# Nanobody substitutions at a helical site on a DUF1844 protein

A binder for this site must cover exposed hydrophobic and aromatic side chains on helices while accommodating the acidic residues around them. The target is a DUF1844 domain-containing protein from a Flavobacteriales bacterium, and the binder is a 125-residue nanobody. All structures and binding effects here are model predictions, and experiments might show otherwise.

Target sequence: MNKSDQLFSELLYLLHHNAFNALDKISDSNQSESDLLHVRQLIDMVVMLKDKTAGNLSDELNQIQTMMLSELESKYKQKLKTSKNNESAE

Starting nanobody: QVQLVESGGGSVQAGGSLRLSCAASGYTASKYGNGWFRQAPGKEREGVAALIAKYGTAYYADSVKGRFTVSLDNAKNTVYLQMNSLKPEDTALYYCAARRGVAAVFLNPRAMDYWGQGTQVTVSA

A model of the two together, with the target as the first chain:
Amino acid sequence: MNKSDQLFSELLYLLHHNAFNALDKISDSNQSESDLLHVRQLIDMVVMLKDKTAGNLSDELNQIQTMMLSELESKYKQKLKTSKNNESAE
Amino acid sequence: QVQLVESGGGSVQAGGSLRLSCAASGYTASKYGNGWFRQAPGKEREGVAALIAKYGTAYYADSVKGRFTVSLDNAKNTVYLQMNSLKPEDTALYYCAARRGVAAVFLNPRAMDYWGQGTQVTVSA
């Protein structure tokens, strides 16, 4: 793995780590619109990197990036469903 | 309460094979990212392999690709590292590690939450 790929891997890790931890801190009793927006912005950065690097990553990095995005989107969608259900029950 | 216990280390001549086991308790290995790391004397701990069982995917350091295989036995909650075509430079203390989520794929020791005590692998020329 060359230096550029290593740096890209570290950037992906930092974005994923921040988004994953932010999602973990969101609970059914502590949900806020600003917390969900912050997480969405972090996930959108991963989406942007995927778009900007399309065709320019190794197969391995593409698989990692795709798996990371799938995990974050799934967790975000689940937190969003819980938030909408709570508002609807009002 | 999470516990990881490695076994299967030993001495082997170059070209030989070993299979390491990591018996996991206190968590369901198929729901975590599980990885193998190693540390040779005087060197930094480095990632060897990671398995994200939920996605059926494994990731390897370039130095071991094609020679090492990581796998999981769900029934035994045990992660394995099959090491073939061993080289003297594979000599190290081998650790298994785990974390929630897919970041285990980065093979970064700082990303892992739980660690075993290690098992020694020695490969002689």

Numbering is sequential along each chain, and all substitutions are in the nanobody. Initially, its CDR2 lies against target Glu60, Ile64 and Met67, while CDR3 spans target Tyr13, Phe20, Met68 and their neighbours.

## 1. T57M + G101N + A103Q + F106W

This variant comes out far behind the starting design in the prediction, with no reliable binding pose. Binder Phe106 originally sits among target Ser9, Leu12, Tyr13, Ile64 and Met68, while the other three positions only graze the target. All four side chains grow, so crowding is plausible.

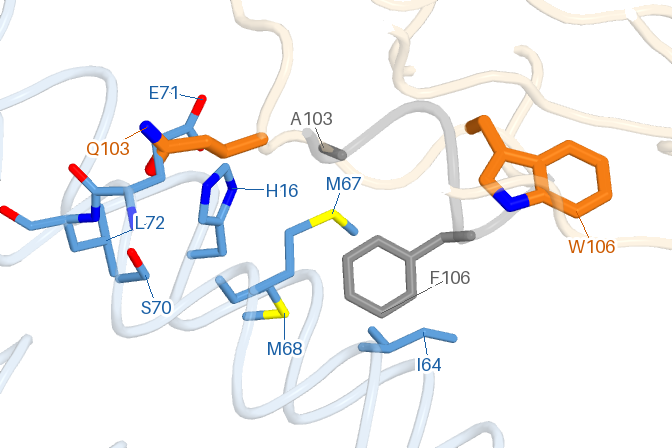
F106W and A103Q overlaid on the earlier pose near target His16, Ile64 and Met68, with old side chains gray, new ones orange and target residues blue. Here and below, any dashes link polar atoms that lie close in one sampled model; the description keeps to bonds found in a majority of the models.

## 2. Y55F + A58T + A104S + A111G

The calculation strongly disfavors this set and gives no dependable pose. Binder Tyr55, against target Met67, loses its hydroxyl, and Ala111 loses the methyl facing target Tyr13. Positions 58 and 104 had no persistent contacts. The individual effects cannot be separated.

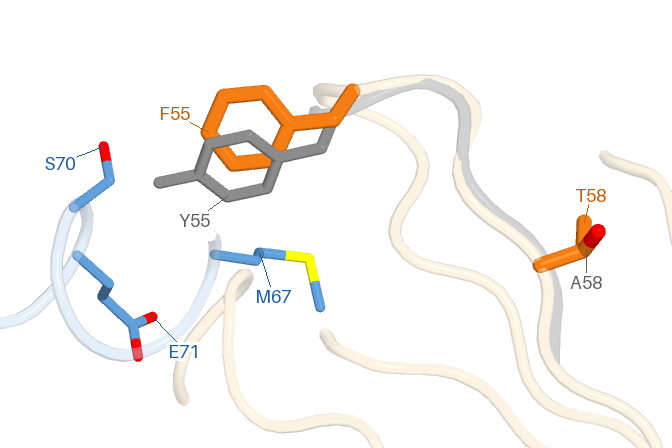
Y55F and A58T overlaid on the earlier pose, with target Met67, Ser70 and Glu71.

## 3. Y55F + F106P + N108G + A111P

These substitutions are predicted to diminish binding greatly, leaving the pose uncertain. Binder positions 106, 108 and 111 all bordered target Tyr13. Losing the Phe106 ring removes a broad hydrophobic surface, and two prolines and a glycine may also reshape CDR3.

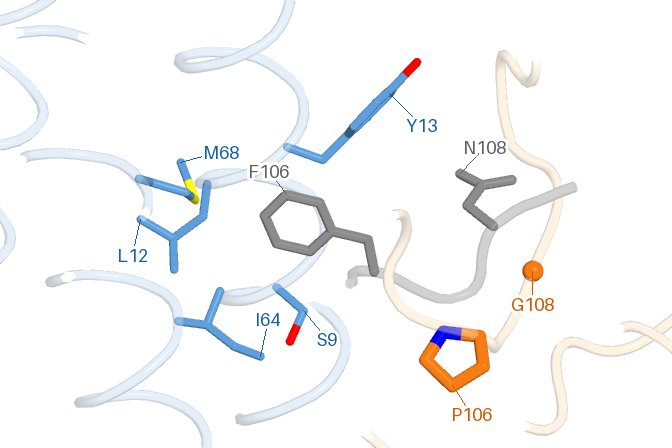
F106P and N108G overlaid on the earlier pose near target Leu12, Tyr13 and Ile64.

## 4. T57N

Asparagine comes out behind in the prediction. Binder Thr57 only brushed target Met67, and the variant has no reliable pose, so the contacts offer little explanation.

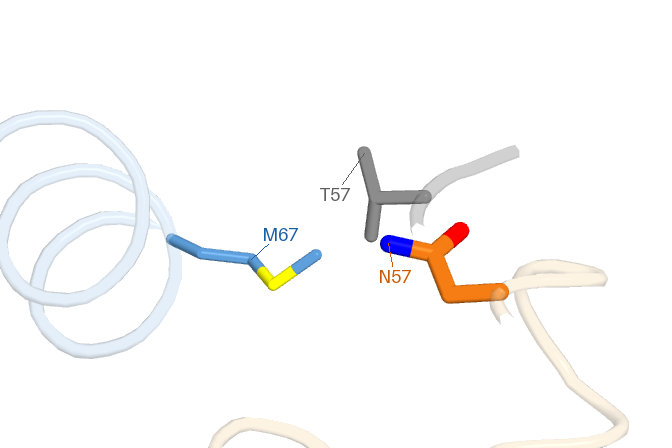
T57N beside target Met67.

## 5. Y55R + R99K + R100I + V102K

This combination is heavily disfavored by the calculation and has no settled pose. Replacing binder Arg100 removes a salt bridge to target Asp24. Charges also arrive at position 55, beside target Met67, and at 102, where valine contacted target His16, Met67, Met68 and Glu71. Burying charge against methionines is probably costly.

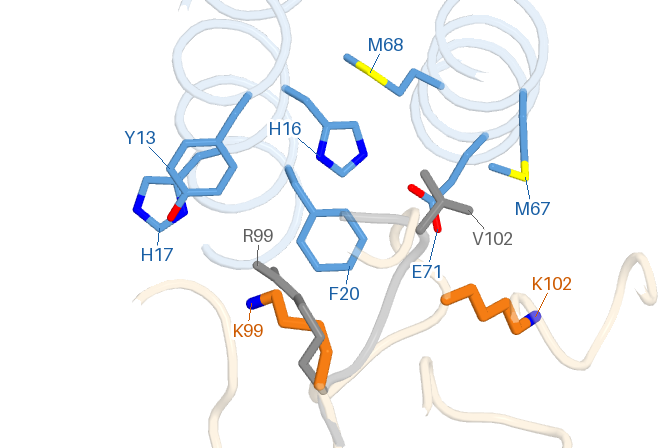
V102K and R99K overlaid on the earlier pose near target His16, Phe20, Met67 and Met68.

## 6. Y55H + R99K + A111V

The variant falls behind in the prediction, without a trustworthy pose. Histidine offers target Met67 a smaller, more polar ring, and valine adds bulk beside target Tyr13. Lysine keeps the charge of binder Arg99, which grazed target His17 and Phe20. No single cause emerges.

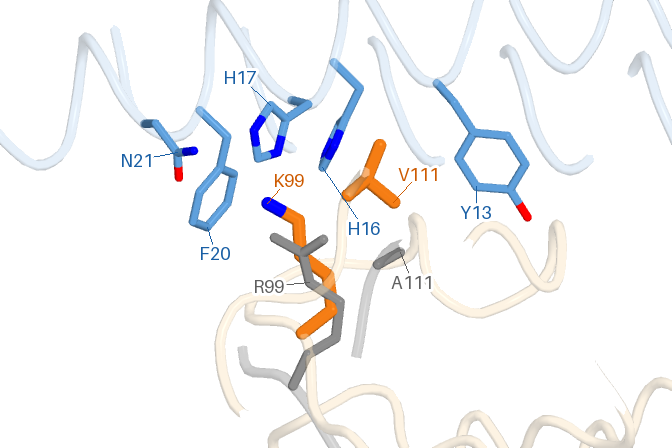
R99K and A111V with target Tyr13, His17 and Phe20.

## 7. Y59N

Y59N is predicted to boost binding and is carried forward as the best design so far. Binder Tyr59 rested on target Glu60 and Ile64, whereas asparagine only skims Glu60. Meanwhile, binder Thr57 settles against target Met67, which may compensate for the lost ring.

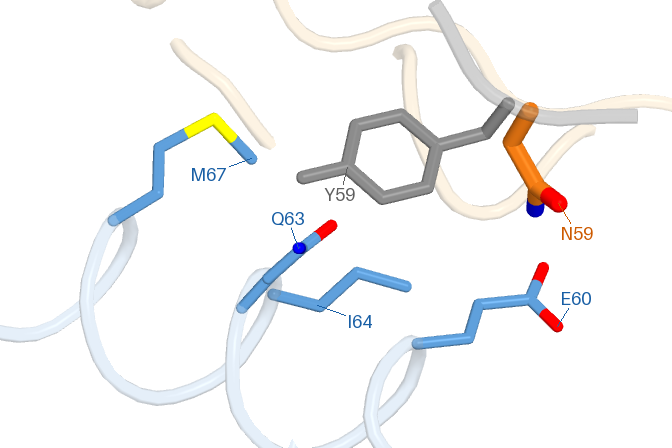
Y59N with target Glu60, Gln63, Ile64 and Met67.

## 8. Y55F

Against the Y59N design, this substitution is disfavored by the calculation. Both rings contact target Met67 and Ser70, so the contacts do not explain the cost of removing the hydroxyl.

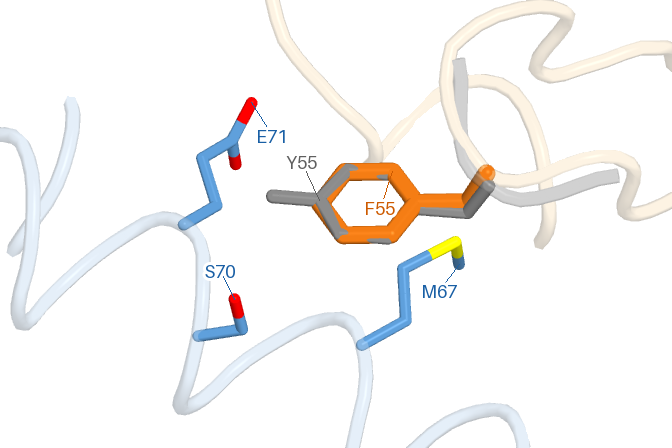
Y55F beside target Met67, Ser70 and Glu71.

## 9. Y55F + T57S + R100Q

Predicted binding is sharply diminished, and no dependable pose remains. Besides the change at position 55, serine removes a methyl from binder Thr57, which lay against target Met67. Neutral glutamine cannot preserve the salt bridge from binder Arg100 to target Asp24. Either loss could contribute.

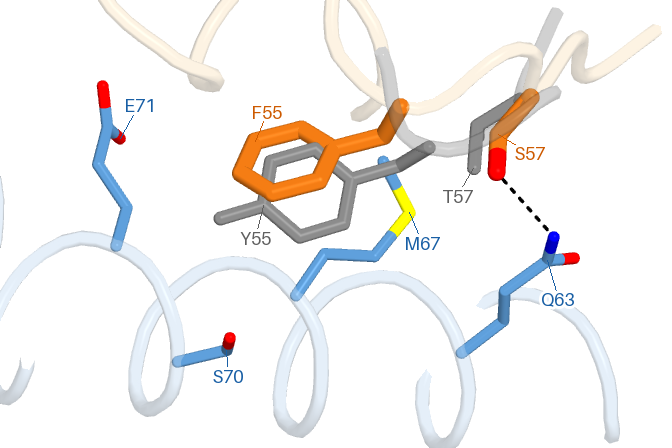
Y55F and T57S near target Gln63, Met67 and Ser70.

## 10. T57N

In the Y59N background, T57N comes out far behind in the prediction, again with an uncertain pose. Binder Thr57 rests on target Met67 here, so replacing it may matter more once the neighbouring Tyr59 ring is absent.

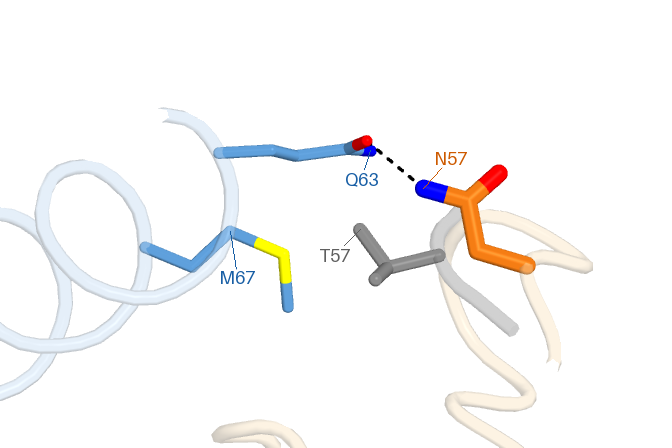
T57N with target Gln63 and Met67.

## 11. I52F + R99G + G101Y + F106A

The calculation disfavors this variant by a wide margin and finds no reliable pose. Alanine cannot fill the space of binder Phe106 among target Leu12, Tyr13, Ile64 and Met68. New rings at position 52, by target Met67, and 101, by target Phe20 and Glu71, may add crowding. Binder Arg99 had only marginal contact.

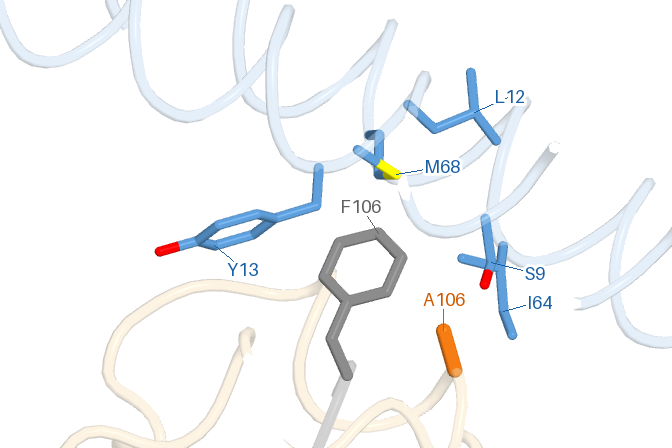
F106A with target Leu12, Tyr13, Ile64 and Met68.

## 12. I52V + Y55F + N59Y + A111G

This variant finishes far behind in the prediction. Restored binder Tyr59 contacts target Glu60, Ile64 and Met67 and hydrogen-bonds to Gln63. However, binder Val52 loses its hold on target Met67, Phe55 loses target Ser70, and Gly111 scarcely reaches target Tyr13. Together these losses appear to outweigh the gain.

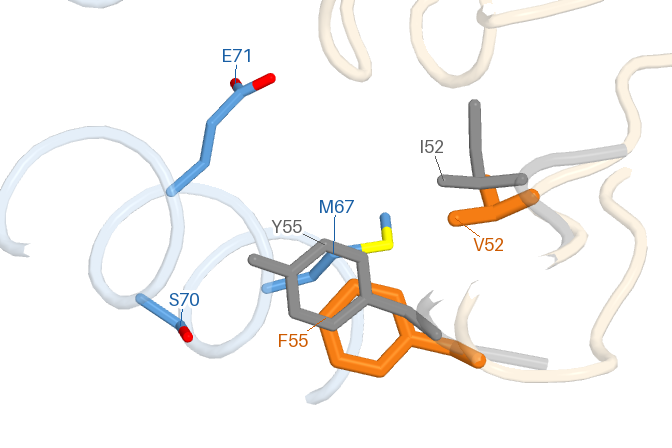
Y55F and I52V near target Met67, Ser70 and Glu71.

## 13. A111I

Isoleucine is predicted to diminish binding substantially. Like alanine, it contacts target Tyr13, and binder Thr57 even gains a hydrogen bond to target Gln63. The contacts leave the decline unexplained, although a bulky, branched residue may fit poorly here.

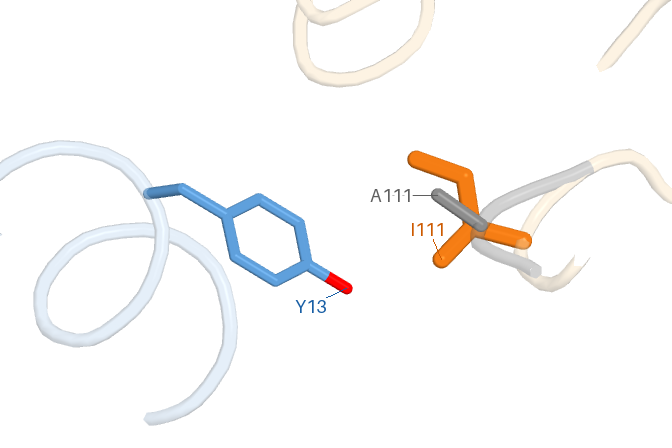
A111I against target Tyr13.

## 14. T57N + N59Y + N108W

The calculation strongly favors this combination, which becomes the best design so far. Binder Asn108 merely grazed target Tyr13, but tryptophan lies across Ser9, Glu10 and Tyr13. Binder Arg110 gains a salt bridge to target Glu10, and Tyr59 covers target Glu60, Ile64 and Met67, while Asn57 only brushes Met67. Binder Asp62, Lys65 and Val102 lose contacts with target Met1, Glu60 and His16, respectively.

This sequence differs from variant 4 only by N108W, which isolates the tryptophan's predicted benefit in that background. Its broad ring probably helps by covering more of the helix.

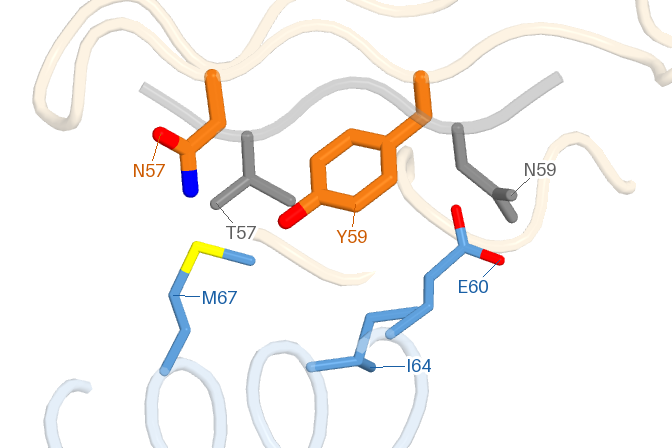
N59Y and T57N with target Glu60, Ile64 and Met67.

## 15. Y55F

In the Trp108 design, Y55F is predicted to diminish binding markedly, and the pose becomes uncertain. Binder Tyr55 lay against target Met67, but no hydrogen bond to the target accounts for this sensitivity.

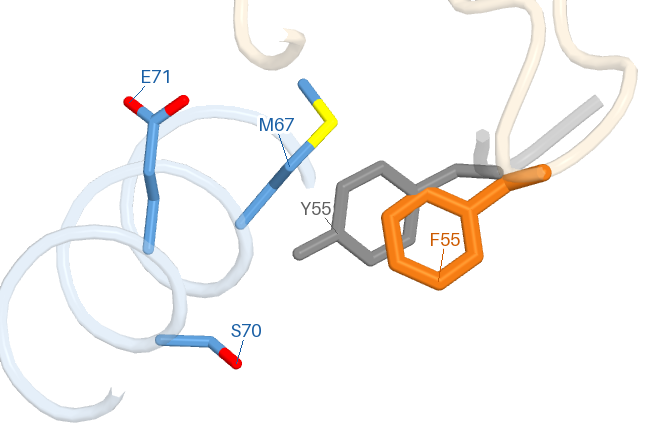
Y55F overlaid on the earlier pose beside target Met67, Ser70 and Glu71.

## 16. Y55F + A58T + R99A + V105A

This set comes out ahead in the prediction and is retained. Binder Phe55 contacts target Met67 and Ser70, while position 58 still has no lasting contact. R99A removes a charged side chain that grazed target Tyr13 and His17. Binder Ala105 keeps target Ile64 but releases Met67, and binder Arg100 no longer sits near the like charge of target Lys75. Since Y55F alone is unfavorable, something among the other three substitutions evidently offsets it, perhaps by easing the fit of CDR3.

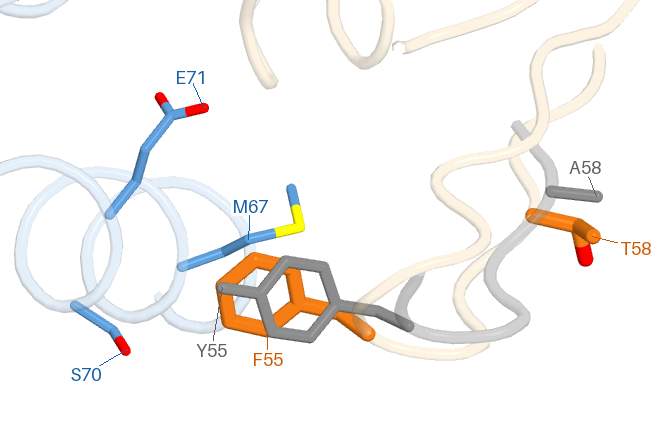
Y55F and A58T with target Met67, Ser70 and Glu71.

## The resulting design

Variant 16 is the best overall, far ahead of the start in the prediction and with a confidently modelled interface. It carries Y55F + T57N + A58T + R99A + V105A + N108W.

Final nanobody: QVQLVESGGGSVQAGGSLRLSCAASGYTASKYGNGWFRQAPGKEREGVAALIAKFGNTYYADSVKGRFTVSLDNAKNTVYLQMNSLKPEDTALYYCAAARGVAAAFLWPRAMDYWGQGTQVTVSA

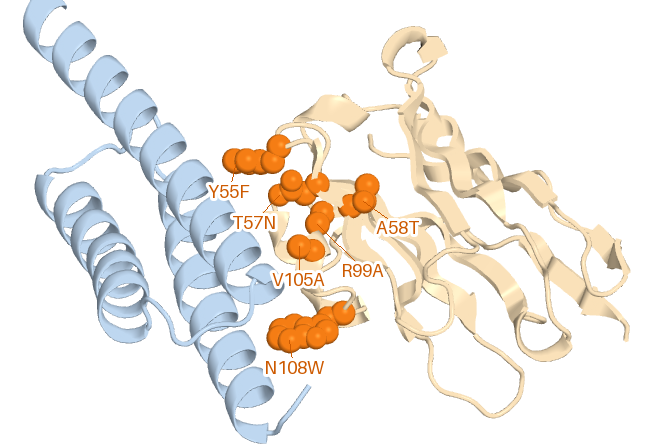
The final complex, with the target pale blue, the binder pale orange and side chains that differ from the start as orange spheres.

## What this target wants from a binder

The predictions favor hydrophobic coverage of two neighbouring patches. Around target Ile64, Met67 and Met68, the binder supplies aliphatic Ile52, Val102 and Ala105 and aromatic rings at 55 and 59. Around target Tyr13, it supplies a large ring at 108 and small alanines at 103 and 111. Binder Phe106 bridges the patches, although it was never varied alone.

Polar contacts line the edges: binder Arg100 and Arg110 pair with target Asp24 and Glu10, Tyr59 hydrogen-bonds to target Gln63, and the Val102 backbone bonds to target Glu71.

The predictions argue against isoleucine at 111 and, less directly, against replacing Phe106 or Arg100 or placing charge against the methionines. They also disfavor Y55F or T57N made alone; both appear in the best design only with accompanying substitutions.